Building a nanobody for a mixed greasy and charged face of ubiquitin-related modifier 1

How can one small protein surface satisfy oily patches and charged groups that sit side by side? That is the problem posed by this face of ubiquitin-related modifier 1 (Urm1) from Acipenser, a ubiquitin-like protein. Leu43, Phe44, Val47, Trp69, Leu74 and Leu75 of the target offer greasy surface, while Asp49, Lys53 and Arg76 carry charge, and His50 and His51 lie between the two characters. A binder has to cover the first group without leaving the second poorly matched.

The binder is a nanobody that reaches this face mainly with its second and third binding loops, CDR2 and CDR3. No laboratory measurement stands behind what follows: structures and effects on affinity are all predictions. Residues are numbered sequentially along each chain, not by an antibody scheme.

The target sequence is: MGMTSCEETEEEPRFCEEAPGYRAKMAAPIDLHLEFGGGAELLFGGVKDHHVKLPSQSEPWNVKQLLAWIKTNLLRERPELFIQGDTVRPGILVLINDADWELMGELDYMLEDQDNVVFISTLHGG

The starting nanobody sequence is: EVQLLESGGGLVQPGGSLRLSCAASGRTSDNFAMGWFRQAPGKGREFVATILTNYVVTYYGDSVKGRFTISRDNSKNTAYLQMNSLRAEDTAVYYCAAAEISGGYGVTEEEYDYWGQGTQVTVSS

The template is always the most favorable design so far, beginning with the starting nanobody. Each trial mutates it, and the mutated version replaces it only if predicted to bind better.

1. What do T58S in CDR2 and G103A + Y105R in CDR3 do together? They are expected to reduce affinity greatly, so the template stays unchanged. In the template, Tyr105 packs against the target's Phe44, Gly45, Val47, His50 and Arg76, and its side chain hydrogen-bonds to the backbone of Leu74. Thr58 makes a backbone-to-backbone hydrogen bond with His51, and Gly103 lies lightly against Arg76. The mutated complex has no dependable predicted arrangement, so its new contacts cannot be read. One likely reason is that Arg105 puts a positive charge near the target's own Arg76, though the three mutations are not separated.

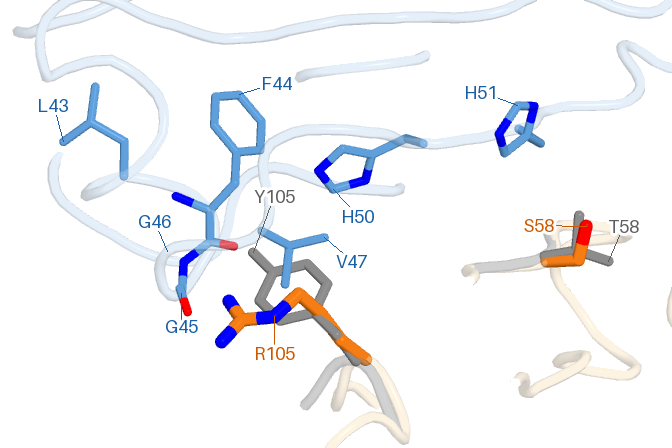
Y105R and T58S laid onto the earlier design's pose, with the old side chains gray, the new ones orange and target residues blue, including Phe44, Val47, His50 and His51. In every panel, a dashed line is a polar contact in that particular model; the description keeps to bonds found in a majority of the models.

2. Can CDR3 work with smaller, purely greasy side chains, through Y105L + V107A? This pair is expected to reduce affinity greatly, and the template is kept. Tyr105 has the broad contacts and the hydrogen bond already described, while Val107 packs on the target's Val47. The model gives no trustworthy placement for the mutated binder. Leucine has neither an aromatic ring nor a hydroxyl, which probably matters at a site mixing greasy and polar groups, but the trimming of Val107 may contribute too.

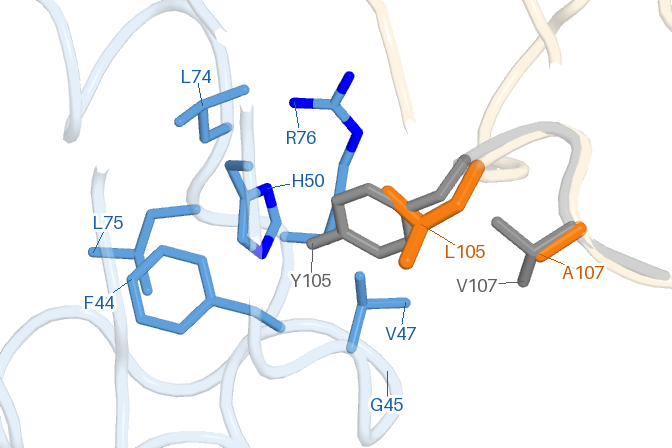
Y105L and V107A laid onto the earlier design's pose, near target residues Phe44, Val47, His50, Leu74 and Arg76.

3. What if the mutations fall on residues that do not steadily touch the target, as in T53W in CDR2 with S102K + E111D in CDR3? The trio is expected to reduce affinity greatly, so the template again stands. Thr53, Ser102 and Glu111 have no lasting target contact to lose, and the mutated complex cannot be modelled with confidence. The contacts therefore do not explain the result, nor do they show which mutation is responsible.

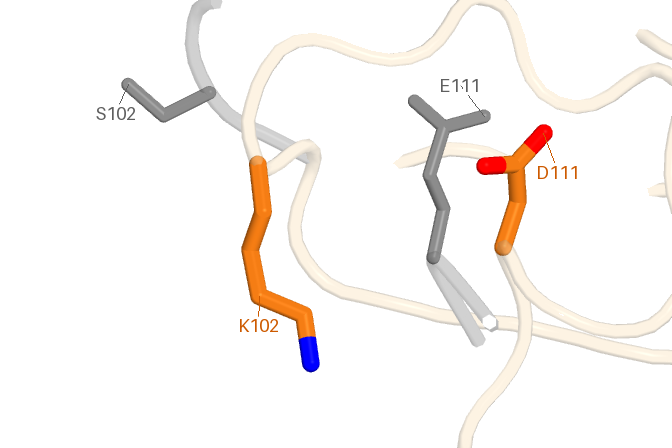
S102K and E111D in the binder, with no target residue close enough to be drawn.

4. How does the binder respond to T53G + T58E in CDR2 and G103D + E110S in CDR3? This combination is expected to enhance affinity, and all four mutations enter the template. Residue 58 keeps its backbone hydrogen bond with the target's His51 as glutamate, and residue 103 still lies lightly against Arg76 as aspartate. Positions 53 and 110 remain without steady contacts, while the unchanged Val56 now packs on Lys53. A plausible contribution is the negative charge of Asp103 near positive Arg76, but the four mutations share the credit.

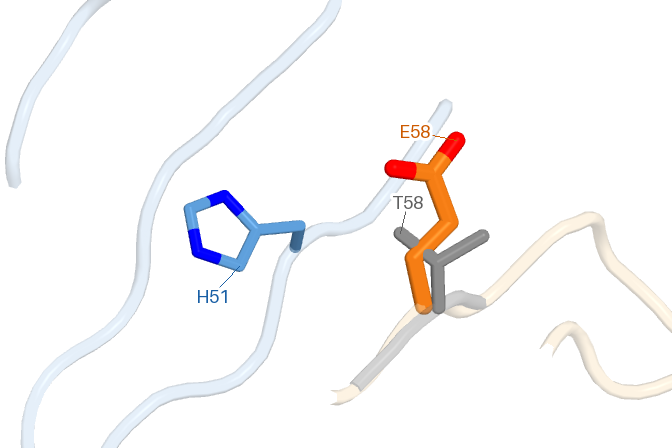
T58E in CDR2, beside the target's His51.

5. Is a different balance of greasy bulk useful, with V56A in CDR2 and V107L in CDR3? The pair is expected to reduce affinity, and it is not carried forward. Val56 packs on the target's Lys53, whereas Ala56 only grazes His51, Val52 and Lys53. Val107 packs on Val47, yet the larger Leu107 makes just a glancing contact there. Weaker packing at both places could account for the loss, but this trial cannot divide the blame.

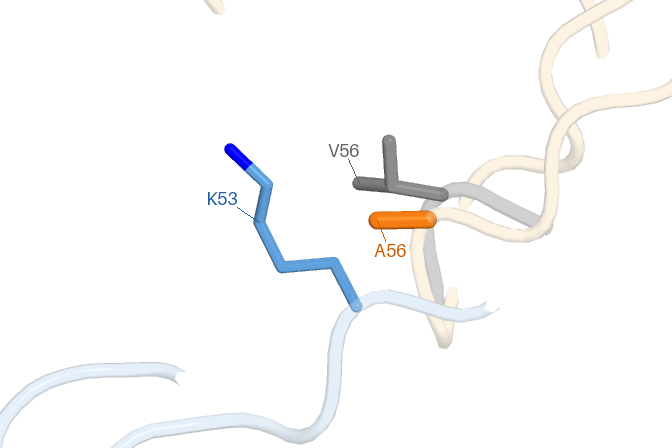
V56A in CDR2, beside the target's Lys53.

6. How much do CDR2 and CDR3 depend on their present side chains, when V57T + Y59F is joined by G104A + Y105L? Together they are expected to reduce affinity greatly, leaving the template as it was. Val57 packs on the target's Val52, Trp69 and Leu74, and Tyr59 packs on Val47 and His50 while hydrogen-bonding to His50. Gly104 lies near Arg76, and Tyr105 keeps its wide contacts. No reliable arrangement of the mutated complex emerges. Both tyrosines lose their hydroxyls, a likely cost, although the other two changes could also matter.

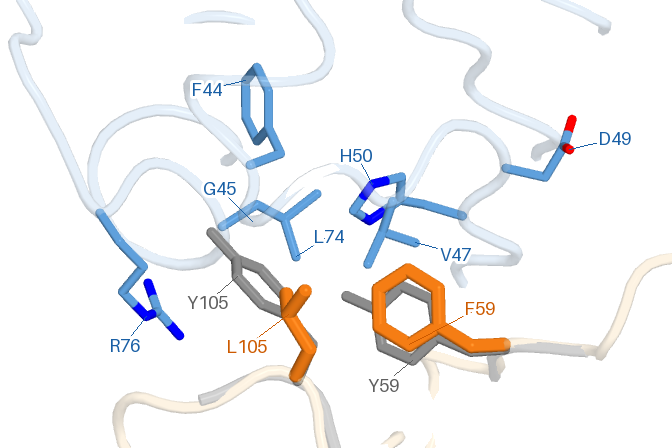
Y105L and Y59F laid onto the earlier design's pose, near target residues Phe44, Val47, His50, Leu74 and Arg76.

7. What follows from V57P + E58T in CDR2 with S102Y + G104S in CDR3? The set is expected to reduce affinity greatly, and the template does not change. Val57 gives up its place against Val52, Trp69 and Leu74, next to the residue whose backbone hydrogen-bonds to His51. Ser102 and Gly104 both sit lightly by Arg76. The resulting complex cannot be placed with confidence. Proline's rigidity may disturb this stretch of CDR2, but the bulky Tyr102 is another suspect and the trial does not choose between them.

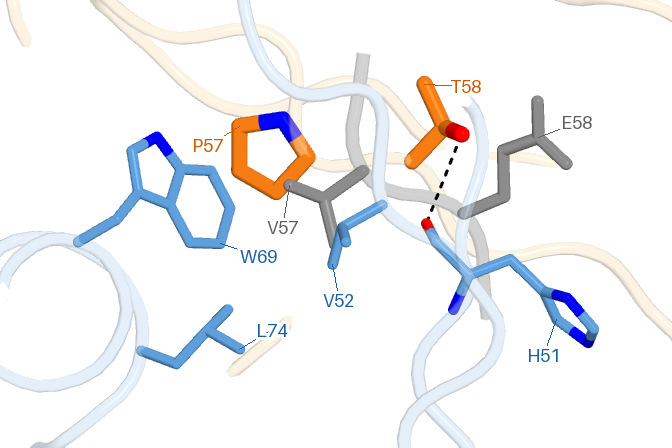
V57P and E58T in CDR2, with target residues His51, Val52, Trp69 and Leu74.

8. What is the effect of paring CDR2 down with Y55G + V56A, alongside I101L in CDR3? The combination is expected to enhance affinity, so all three mutations join the template. Residue 55 has only a light contact with the target's Lys53 both before and after. At 56, valine's packing on Lys53 gives way to a backbone-to-backbone hydrogen bond with the same residue, while position 101 has no steady contact in either form. Less side-chain bulk near Lys53 may suit this edge. Since V56A also appeared in trial 5, suspicion there shifts toward V107L, without settling the matter.

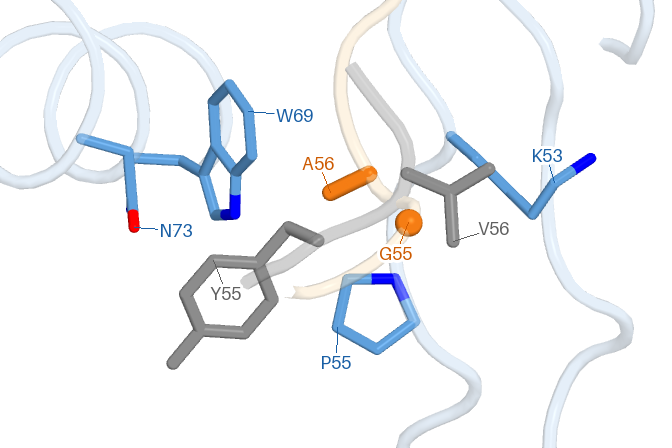
V56A and Y55G in CDR2, with target residues Lys53, Pro55, Trp69 and Asn73.

9. Does the new template gain or lose from A56V in CDR2 with S102G + D103G + S110E in CDR3? This set is expected to reduce affinity, and the template keeps its residues. The contacts alone suggest otherwise: Val56 retains the backbone hydrogen bond with Lys53 and adds packing on Trp69, while Gly103 gains a backbone hydrogen bond to Arg76. Positions 102 and 110 have no steady contacts throughout. Losing the negative charge of Asp103 beside Arg76 is one possible cost, but the contacts do not prove it.

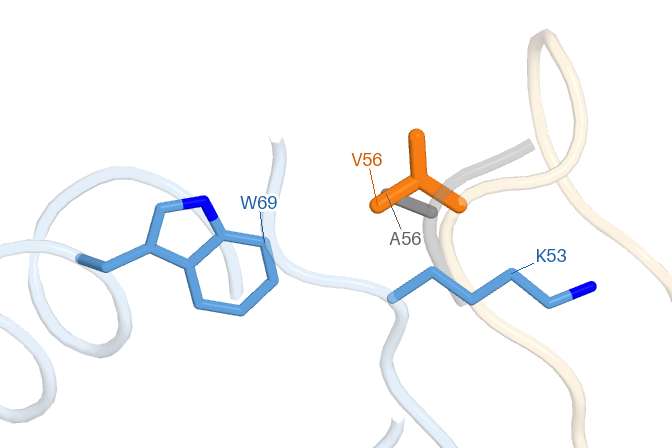
A56V in CDR2, beside target residues Lys53 and Trp69.

10. Could more greasy bulk at both loops help, using A56I and Y105L? The pair is expected to reduce affinity greatly, so neither mutation is adopted. Ala56 contributes its backbone hydrogen bond with Lys53, and Tyr105 provides packing across Phe44, Gly45, Val47, His50 and Arg76 plus the hydrogen bond to Leu74's backbone. The mutated interface cannot be resolved dependably. Leucine's lack of a ring and hydroxyl again offers a reasonable explanation, with Ile56 as a possible accomplice.

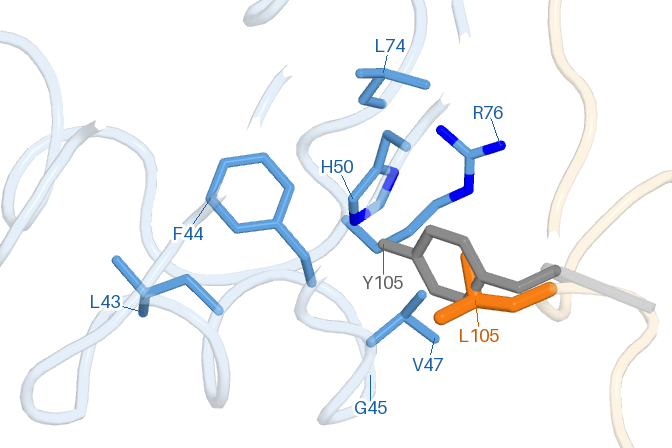
Y105L laid onto the earlier design's pose, near target residues Phe44, Val47, His50, Leu74 and Arg76.

11. Is an aromatic ring without a hydroxyl enough at position 105, when Y105F comes with A56G, D103Y and G104H? The four mutations are expected to reduce affinity greatly, and the template holds. Phe105 keeps a ring but cannot make tyrosine's side-chain hydrogen bond to the backbone of Leu74. Asp103 and Gly104, both lightly placed by Arg76, become much larger, and Ala56 shrinks to glycine. With no dependable model of the new complex, the missing hydroxyl is a likely factor, not an isolated cause.

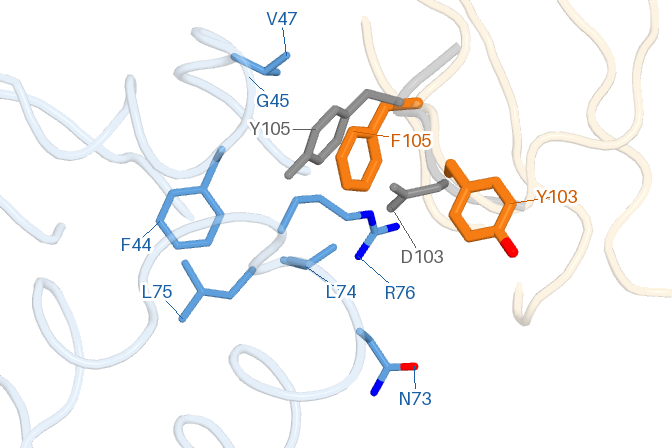
Y105F and D103Y laid onto the earlier design's pose, near target residues Phe44, Val47, Leu74 and Arg76.

12. What happens when CDR2 takes on A56D + Y59H? These mutations are expected to reduce affinity, so the template is retained. Asp56 preserves the backbone hydrogen bond with the target's Lys53. His59 still packs on Val47 and His50 and still hydrogen-bonds to His50, while the neighboring Val57 packs on Val52. The listed contacts survive, so they do not explain the loss. Histidine's smaller ring may cover the greasy surface less well than tyrosine's, though Asp56 could be involved.

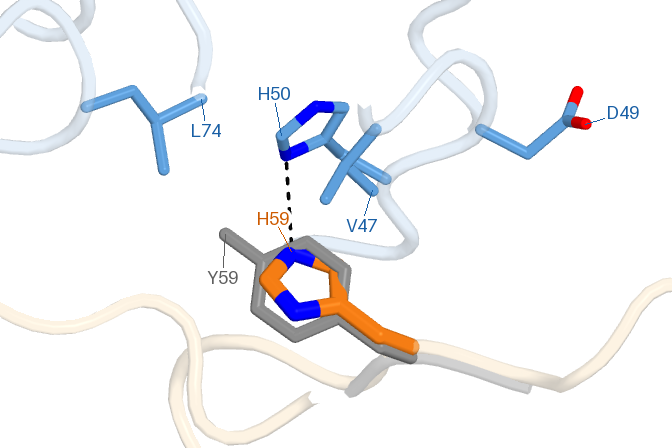
Y59H in CDR2, with target residues Val47, Asp49, His50 and Leu74.

13. Can compact side chains replace several contact residues at once, through E58D + Y59V in CDR2 and Y105N + V107T in CDR3? They are expected to reduce affinity greatly, and the template remains in place. The mutations touch the backbone-bonded position facing His51, the tyrosine on Val47 and His50, the central Tyr105, and the valine packed on Val47. No trustworthy binding arrangement is predicted. Removing two aromatic rings from a largely greasy contact area is a probable cause, but the individual costs remain unknown.

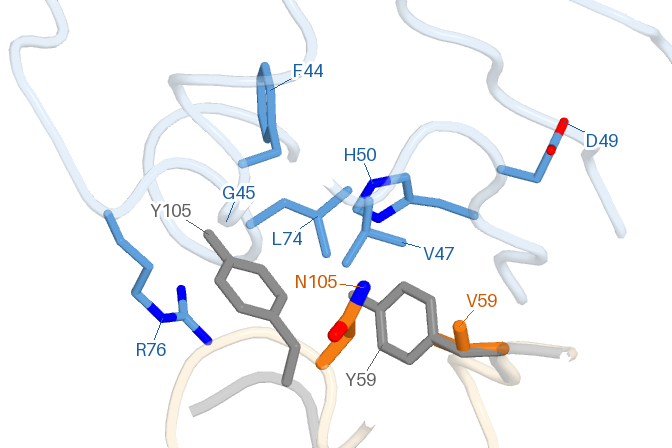
Y105N and Y59V laid onto the earlier design's pose, near target residues Phe44, Val47, His50, Leu74 and Arg76.

14. Does the charge at position 58 matter, when E58T is paired with S102T? The pair is expected to leave affinity about the same, and the template is not replaced. Thr58 makes the same backbone-to-backbone hydrogen bond with His51 as Glu58 does, while Thr102 gains only a slight brush with Arg76. The likely reading is that the backbone matters more than the side chain at position 58, although two small opposing effects could also cancel.

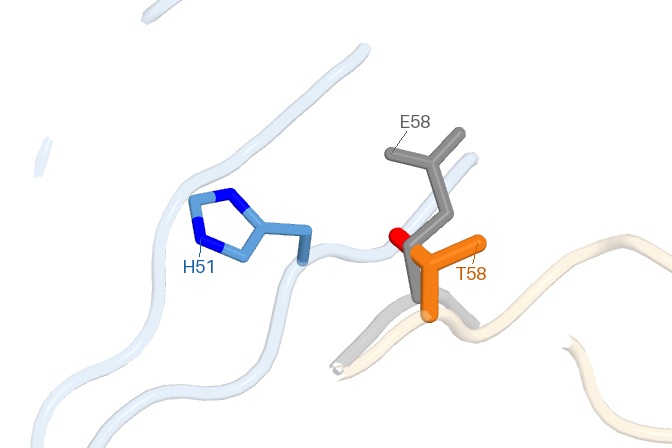
E58T in CDR2, beside the target's His51.

15. And what do N54G in CDR2 and S102T in CDR3 do as a pair? They are expected to enhance affinity, and both enter the template. Neither position has a steady target contact before or after, so the interface does not explain the gain. Because S102T made no clear difference alongside E58T, N54G is the likelier contributor, but it has not been tested alone.

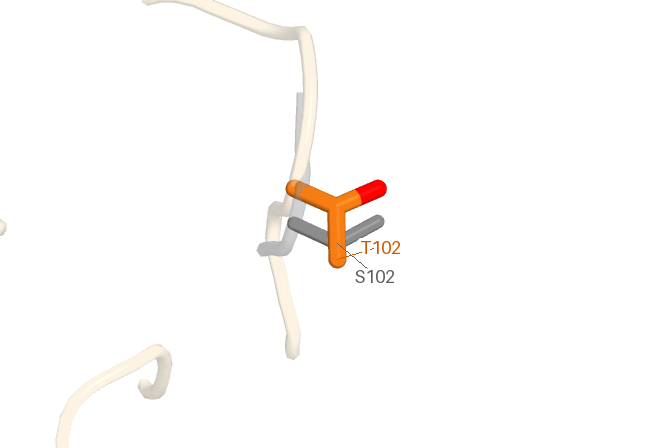
S102T in CDR3, with no target residue close enough to be drawn.

The most favorable design overall is this last template, which is expected to enhance affinity greatly over the starting nanobody. It carries T53G, N54G, Y55G, V56A, T58E, I101L, S102T, G103D and E110S.

The final nanobody sequence is: EVQLLESGGGLVQPGGSLRLSCAASGRTSDNFAMGWFRQAPGKGREFVATILGGGAVEYYGDSVKGRFTISRDNSKNTAYLQMNSLRAEDTAVYYCAAAELTDGYGVTESEYDYWGQGTQVTVSS

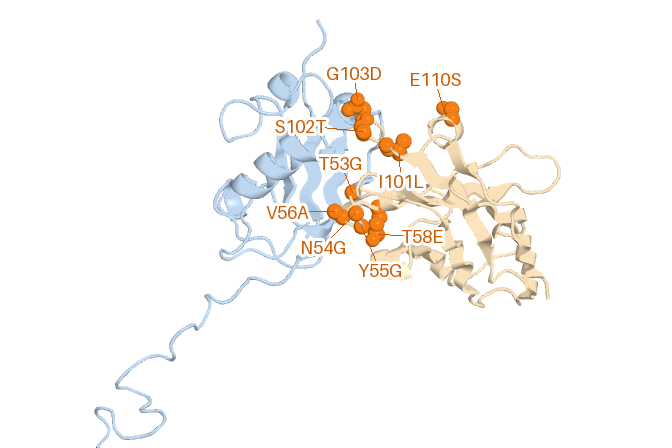
The whole final complex, with the target pale blue, the binder pale orange and the side chains that differ from the start shown as orange spheres.

What, then, does this target want from a binder? The predictions favor a tyrosine at 105, where the ring covers Phe44, Gly45, Val47 and His50 and the hydroxyl can reach the backbone of Leu74. Arginine, leucine, phenylalanine and asparagine all appear there in strongly unfavorable combinations, though never alone. Tyrosine is also the safer choice at 59, beside Val47 and His50; phenylalanine, histidine and valine all accompany losses.

Valine suits 57 and 107, which need modest greasy side chains for Leu74 and Val47 respectively. Threonine or proline at 57, and alanine, leucine or threonine at 107, coincide with poorer predictions. At 56, a small alanine with its backbone bonded to Lys53 is favored within the successful combination, and extra contacts from a larger residue do not guarantee a gain. Position 58 appears to work through its backbone to His51, with glutamate and threonine nearly interchangeable in the one close comparison.

Near Arg76, aspartate at 103 is a sensible choice, and added positive charge is best avoided. Framework Lys65 pairs with Asp49, while nearby Asp62 has the same charge as that target residue; neither was varied, so their value remains open. Glycines at 53, 54 and 55 all arrive in favorable combinations, but their separate effects are unknown. The broad lesson is to protect the two tyrosines and their valine neighbors first, then adjust the loop residues around them cautiously.